# Shaping a minibinder for a DUF2958 protein

A loop phenylalanine stands out on the target, a DUF2958 domain-containing protein from Halarsenatibacter silvermanii. The starting design, a 91-residue minibinder, gathers aromatic side chains around it. All structures and binding effects here are computed from a model's view of the interface, not measured.

Target sequence: MQLLTGEMRERLPTPEEIREEDDPKALAKFFHPTSGWSWYATAFDPEREIFLGLVDGQFLEYGTFSLAELEKASGALGLGVERDRFFDPLPISKLREKLERGEHV

Starting binder: NLNYTDEEAYEIIKKAMSLYEEAERTGSPEILKEAVEYFILFLKAYDIDAETLEEKRKSYTSEQLSTVMKNAGQQNFESFKGYVERKKAAQ

Structure prediction before any mutation:
Amino acid sequence: MQLLTGEMRERLPTPEEIREEDDPKALAKFFHPTSGWSWYATAFDPEREIFLGLVDGQFLEYGTFSLAELEKASGALGLGVERDRFFDPLPISKLREKLERGEHV
Amino acid sequence: NLNYTDEEAYEIIKKAMSLYEEAERTGSPEILKEAVEYFILFLKAYDIDAETLEEKRKSYTSEQLSTVMKNAGQQNFESFKGYVERKKAAQ
């Protein structure tokens, strides 16, 4: 599966464009089909190919993750990271609340 | 070219999850394998990459198949359910 489409490259703001936003929107979701890890992108730096967003893994952390890391990720079962084609964008504050309650996003 | 409607695809993933729940109740590896087959059908209906799962599932243990349904199956079901509900509310 292509994780970052041309449409997404045009739709995702750069980190600089949202630097001053207190509550940016999560616009894309990636997930690993067996580990339970998820990544939520608020921005993408096209020159470095690095996302900015929320990572739901061992803990819930806001930070950076690269396209290359997502493309290389493989779990114990040999399955790769997927893009959630049905993800409904929402502000990071709401996303964090839902994830902390164990709600699906 | 798979020509499932959203409603047909929803019935497929619901069947996959219903079979998974039954497999957990009964401990049946055969029912669990069937759940995974319906889940693969759902992925193909939406051109979601099922190729690796379709190849590797043949070597998975029952515990590994259960992990697929618990994580990937549940994620896809909840996301698609939300999508269908939002689409229906917008009409």

That phenylalanine is target F86. Each round mutates the working design, meaning the best binder so far.

## Round 1

Q: Is binding preserved with Y to F at position 60 and S to E at position 79?

A: No, predicted binding is greatly reduced. Binder Y60 hydrogen-bonds to the backbone of target L77, and binder S79 to target D84 and H104. The variant cannot be placed reliably, so any explanation is inference: phenylalanine lacks the hydroxyl, and glutamate may repel target D84. The starting design stays.

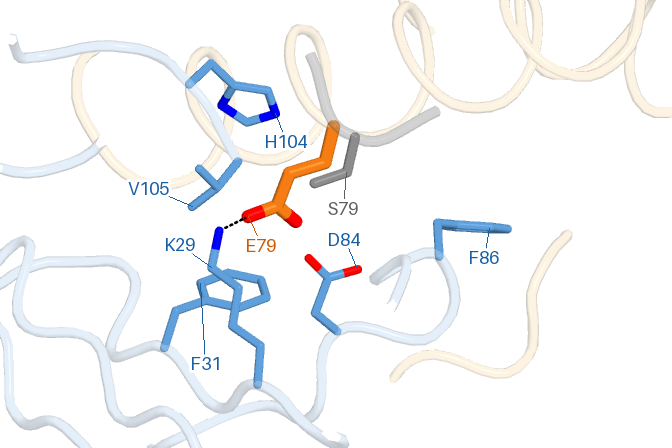
S to E at position 79, with the old side chain gray, the new one orange, and target residues including D84, F86 and H104 blue. Throughout, dashed lines are the polar contacts of just the one model drawn; the text follows the consensus of the predictions, so the two can differ.

## Round 2

Q: How does predicted affinity change with N to Y at position 71?

A: It rises. In helix 4, binder N71 touches target T34 and hydrogen-bonds to its backbone. Tyrosine gives up that bond but lies across target T34, S35 and G36, suggesting that this loop of small residues rewards broad coverage. The mutation carries forward.

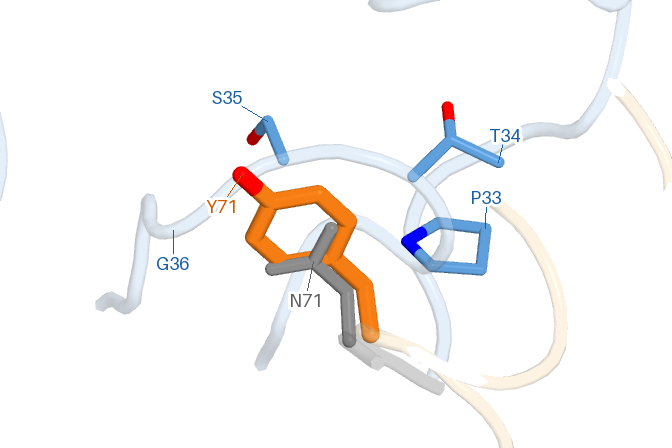
N to Y at position 71, beside target P33 through G36.

## Round 3

Q: Would D to G at position 47 and Y to P at position 71 improve the working design?

A: No, a large setback is predicted. Binder loop position 47 only grazes target R85 either way. Proline trades the tyrosine's contacts for target P33, and binder A72 loses its backbone hydrogen bond to that residue. Proline may distort helix 4, though glycine could also loosen the loop. Neither is kept.

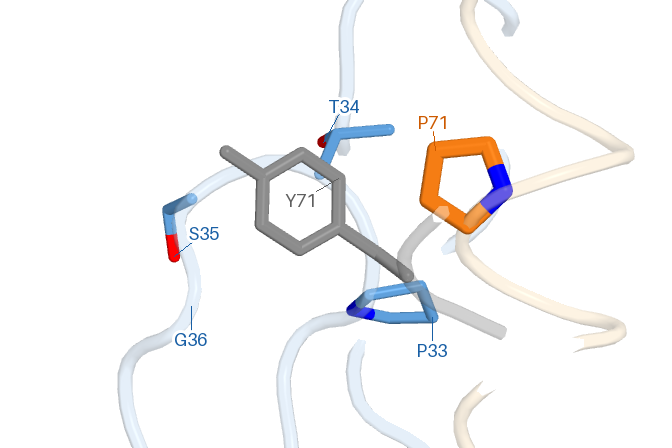
Y to P at position 71, beside target P33 through G36.

## Round 4

Q: Is binding better after K to R at position 56 and N to W at position 76?

A: Better, yes, in the prediction. Binder position 56, in helix 3, touches target G78 before and after. In helix 4, binder N76 only brushes target F31 and E82, whereas tryptophan rests against both, reaches D84, R85 and F86, and hydrogen-bonds to E82. Filling this space plausibly helps, but the mutations are not tested apart. Both carry forward.

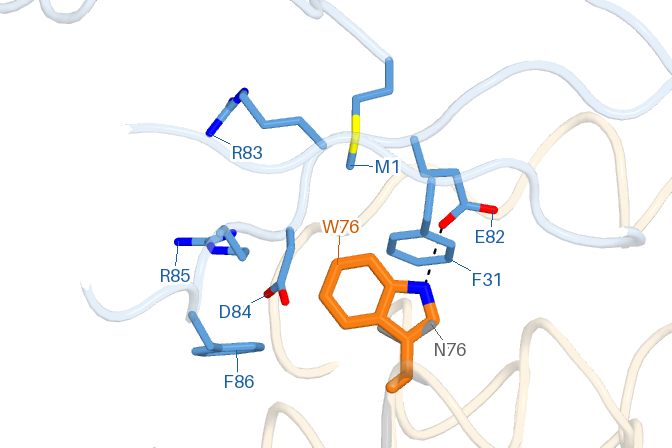
N to W at position 76, among target F31, E82, D84, R85 and F86.

## Round 5

Q: Is binding preserved with R to S at position 57, Q to N at position 74 and F to Y at position 80?

A: Yes, predicted binding is essentially preserved. Binder positions 57 and 74 make no lasting contact with the target, and either ring at position 80 meets target F86. The added hydroxyl shows no new bond, and the working design stays.

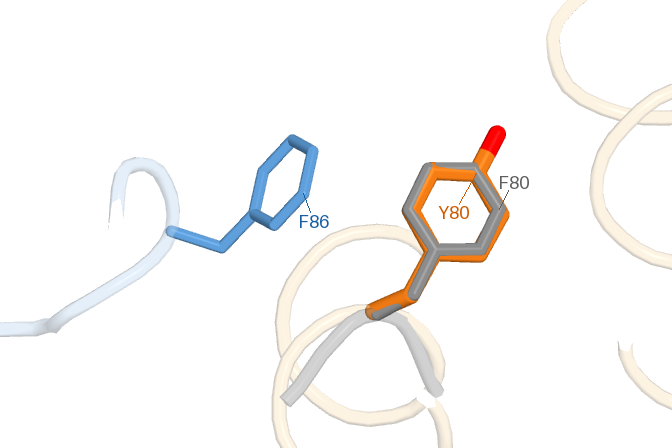
F to Y at position 80, beside target F86.

## Round 6

Q: What happens to predicted affinity with L to V at position 53, Q to M at position 75 and Y to L at position 83?

A: It falls sharply. Methionine still touches target K29 and F31 but cannot replace glutamine's hydrogen bond to K29. Binder V53 and L83 keep their respective partners, target L79 and F86, with smaller side chains. Lost polar pairing and thinner packing may both contribute. None is kept.

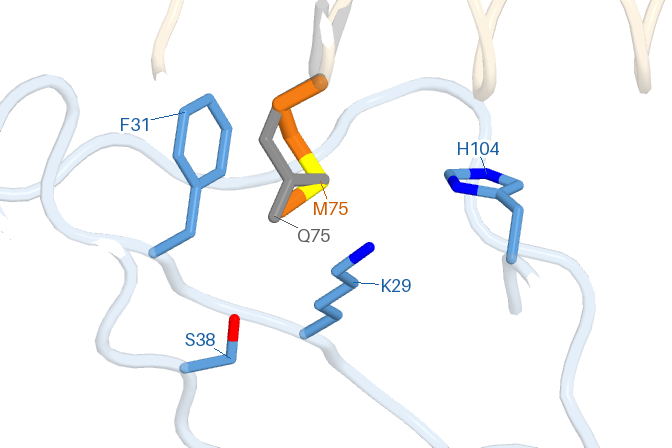
Q to M at position 75, near target K29, F31 and S38.

## Round 7

Q: Would Y to A at position 46, A to M at position 72 and F to Y at position 80 improve the working design?

A: Yes, an improvement is predicted. Binder M72 keeps the backbone hydrogen bond with target P33, and its longer side chain reaches target E82. In helix 2, binder A46 gives up contact with target F86 but retains its backbone bond to target R85. Binder Y80 stays against target F86.

Elsewhere, hydrogen bonds form from the binder's D47 backbone to target R85 and from binder Q75 to target S38. No single mutation can take the credit, and all three carry forward.

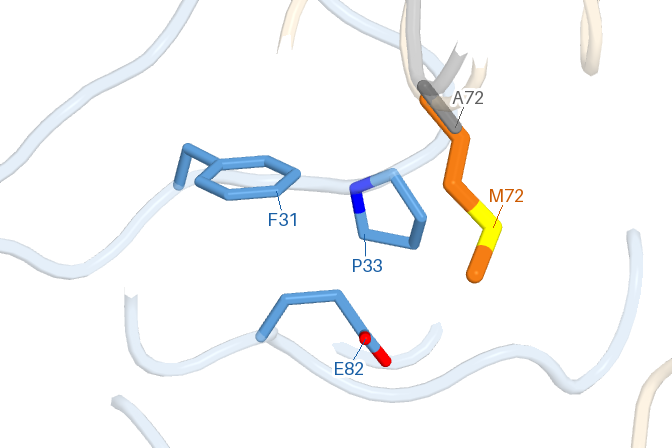
A to M at position 72, near target F31, P33 and E82.

## Round 8

Q: Is binding better after A to V at position 46?

A: Not better; predicted binding is about unchanged. Valine reaches target F86, but the position's backbone hydrogen bond to target R85 disappears. The gain and loss may cancel, and alanine stays.

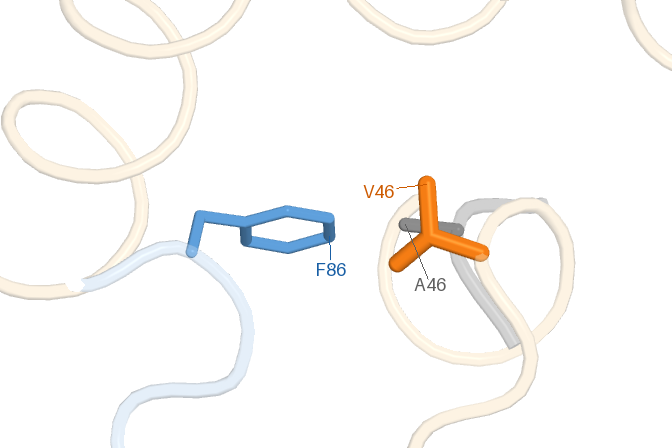
A to V at position 46, beside target F86.

## Round 9

Q: Is binding preserved with D to N at position 47?

A: Yes, modelled binding is essentially preserved. This binder loop residue bonds to target R85 through its backbone, which asparagine does too. That probably explains why the charge matters little, even beside an arginine. Aspartate stays.

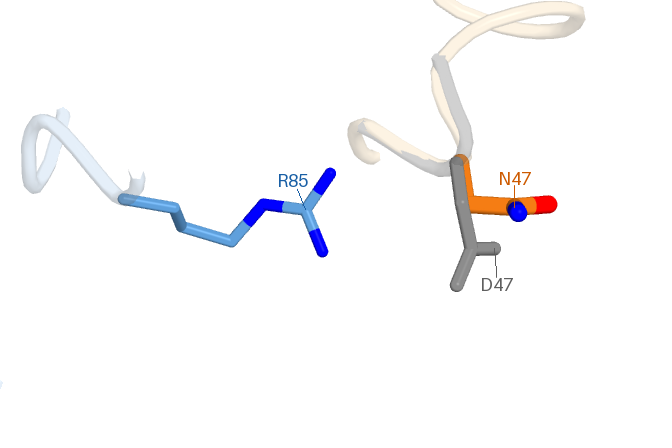
D to N at position 47, beside target R85.

## Round 10

Q: How does predicted affinity respond to T to I at position 52?

A: It holds steady. From helix 3, both side chains lean on target L79. Isoleucine is more hydrophobic but finds no new partner, so threonine, which stays, seems sufficient.

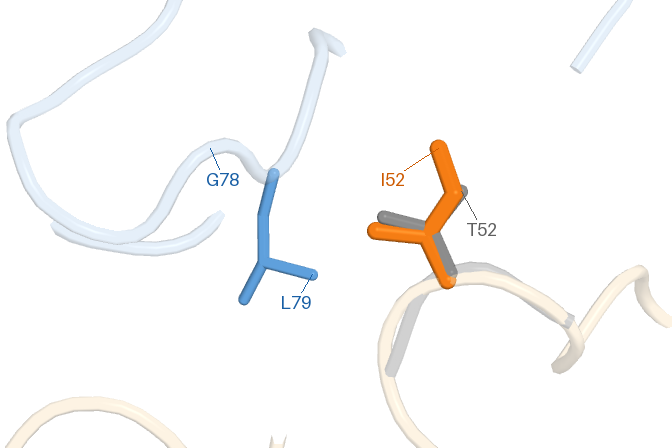
T to I at position 52, near target G78 and L79.

## Round 11

Q: Would E to P at position 78 improve the working design?

A: No, it is a predicted setback. Proline still touches target H104, but binder Y71 loses target S35 and G36, and binder D47 loses its bond to target R85, despite some gains elsewhere. Lacking a backbone amide hydrogen, proline probably disturbs helix 4 and shifts distant contacts. Glutamate stays.

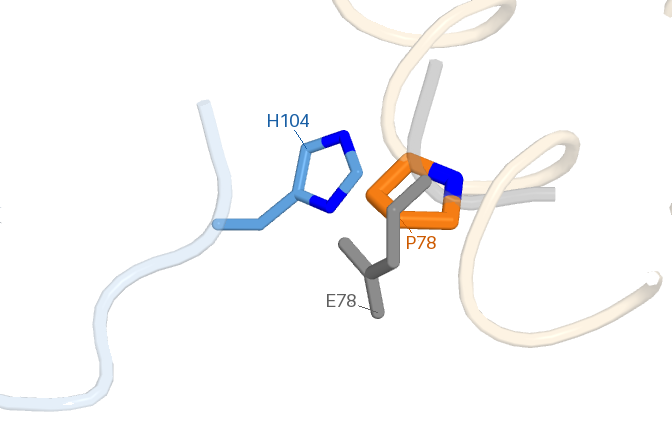
E to P at position 78, beside target H104.

## Round 12

Q: Is binding better after Q to F at position 64, E to R at position 78 and S to E at position 79?

A: No, it is predicted to be far worse. In the working design, these helix 4 residues meet target L77, H104 and D84, respectively. The variant has no trustworthy bound arrangement to inspect. As in round 1, glutamate near target D84 is a suspect, though again it has company. All three are dropped.

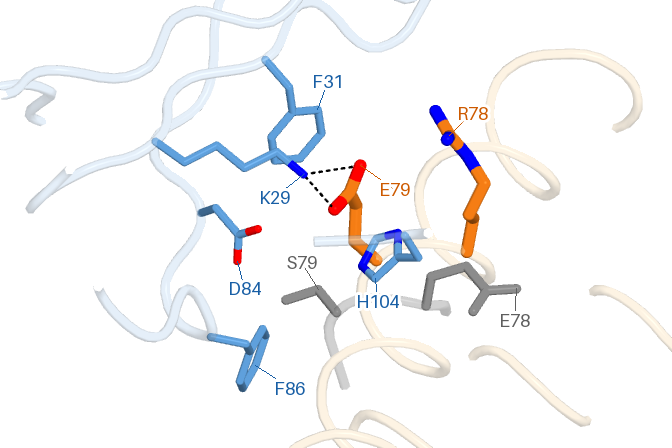
S to E at position 79 and E to R at position 78, near target D84, F86 and H104.

## Round 13

Q: Is binding preserved with I to T at position 48, V to T at position 68 and E to S at position 78?

A: No, predicted binding is much reduced. Binder positions 48 and 68 only skim the target before and after, and serine still meets target H104. Losses appear elsewhere, including binder L53 against target L79 and binder Y71 against target S35. Polar threonines might unsettle the binder's own packing, but the contacts do not clearly explain so large a drop. None is kept.

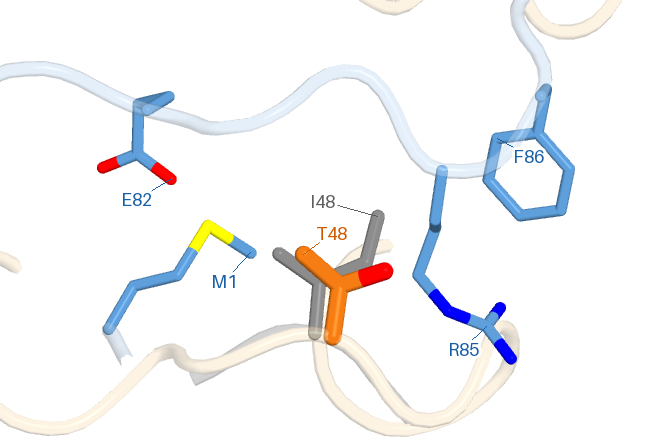
I to T at position 48, near target M1, E82, R85 and F86.

## Round 14

Q: How does predicted affinity change with Y to F at position 60 and Q to V at position 75?

A: It falls. Binder F60 still touches target L77 but cannot hydrogen-bond to its backbone. Binder V75 still touches target F31 but loses the bonds to K29 and S38. Binder W76 also loses its bond to target E82. Since packing persists, the missing hydrogen bonds are the likely cost. Both mutations are dropped.

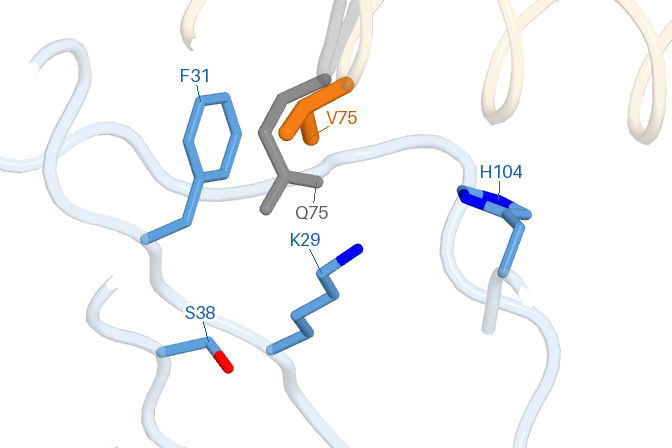
Q to V at position 75, near target K29, F31 and S38.

## Round 15

Q: Would R to Q at position 56 and E to Q at position 78 improve the working design?

A: No, the prediction is a lateral move. Binder Q56 lets go of target G78 and only brushes L77, while binder Q78 stays against target H104. Neither charge appears essential, and the working design stands.

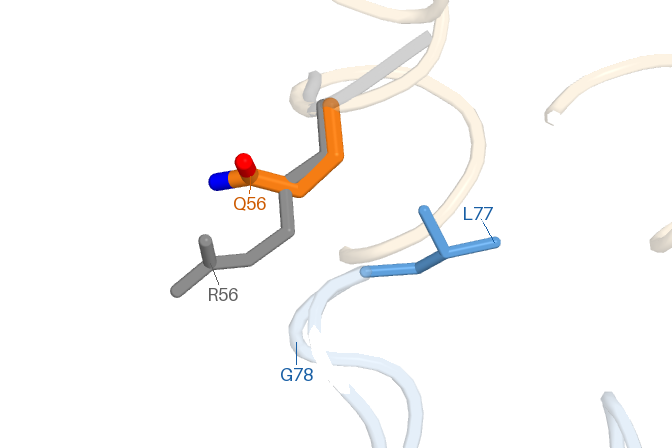
R to Q at position 56, near target L77 and G78.

## Round 16

Q: Is binding better after E to Q at position 78 alone?

A: Not better; computed binding is about the same. Glutamine has a similar shape, suits a helix and keeps the contact with target H104, which apparently needs no negative charge. Glutamate remains.

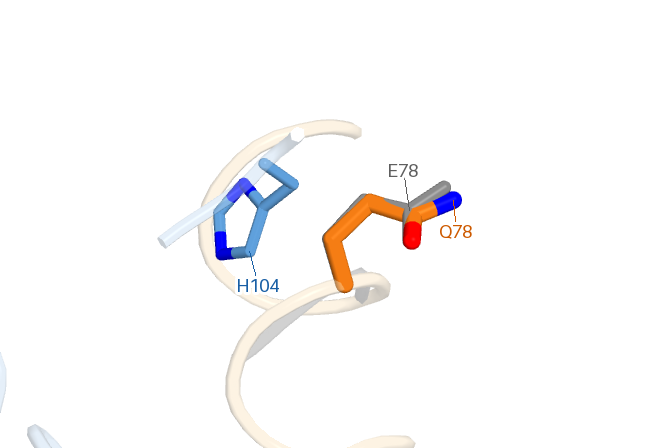
E to Q at position 78, beside target H104.

## Round 17

Q: Is binding preserved with I to V at position 48, L to K at position 53 and S to N at position 79?

A: No, predicted binding drops steeply. New contacts do form: binder V48 settles against target M1, R85 and F86, binder K53 makes a salt bridge with target E82, and binder N79 hydrogen-bonds to target K29 and H104.

However, helix 3 loses its hold on target G78 and L79, and the serine's bond to target D84 disappears. The gains seemingly cannot repay these losses, and none of the mutations is kept.

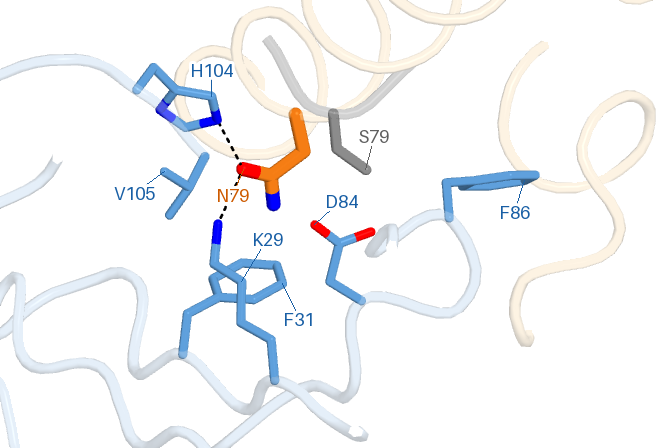
S to N at position 79, near target K29, D84 and H104.

## Round 18

Q: What happens to predicted affinity with A to D at position 46, L to F at position 53 and V to L at position 68?

A: It falls. Binder D46 keeps the backbone bond to target R85, binder F53 stays on target L79, and binder L68 fits more closely than valine against target P33, T34, L77 and L79. Yet binder T52 loses target L79, binder W76 loses its bond to target E82, and binder D49 approaches that same acidic residue. Crowding or charge repulsion may be responsible. The working design stays.

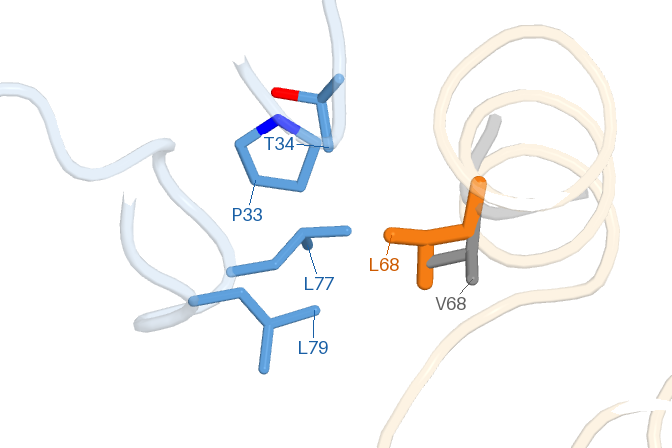
V to L at position 68, among target P33, T34, L77 and L79.

## What this target wants

The best design is the one from round 7, which also carries the mutations from rounds 2 and 4. Its interface is confidently modelled, and its predicted binding is far better than the starting design's.

Final binder: NLNYTDEEAYEIIKKAMSLYEEAERTGSPEILKEAVEYFILFLKAADIDAETLEERRKSYTSEQLSTVMKYMGQQWFESYKGYVERKKAAQ

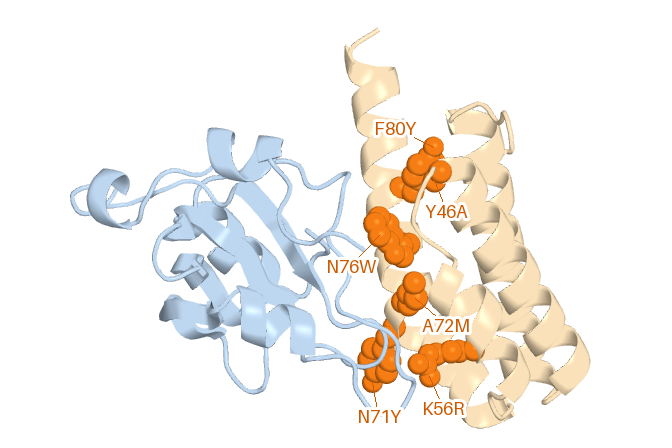
The whole final complex, with the target pale blue, the binder pale orange and side chains that differ from the start as orange spheres.

The predictions favor an interface carried by binder helix 4, with large side chains where there is room: Y71 across target T34 to G36, M72 against target P33 and E82, and W76 reaching target F31, E82 and F86. The rings of binder Y80 and Y83 also meet target F86. Of these residues, only Y71 has its benefit isolated.

They also favor keeping specific polar partners: binder Y60 with the backbone of target L77, binder Q75 with target K29 and S38, and the small binder S79 with target D84. Leucine at binder position 53 appears to suit the hydrophobic target L79. Binder positions 46, 47, 52, 56 and 78 tolerate modest substitutions.

The predictions argue against proline in helix 4. More tentatively, because the mutations come in groups, they disfavor glutamate at binder position 79, nonpolar replacements at 75, and new contacts gained at the expense of helix 3's grip on target L79.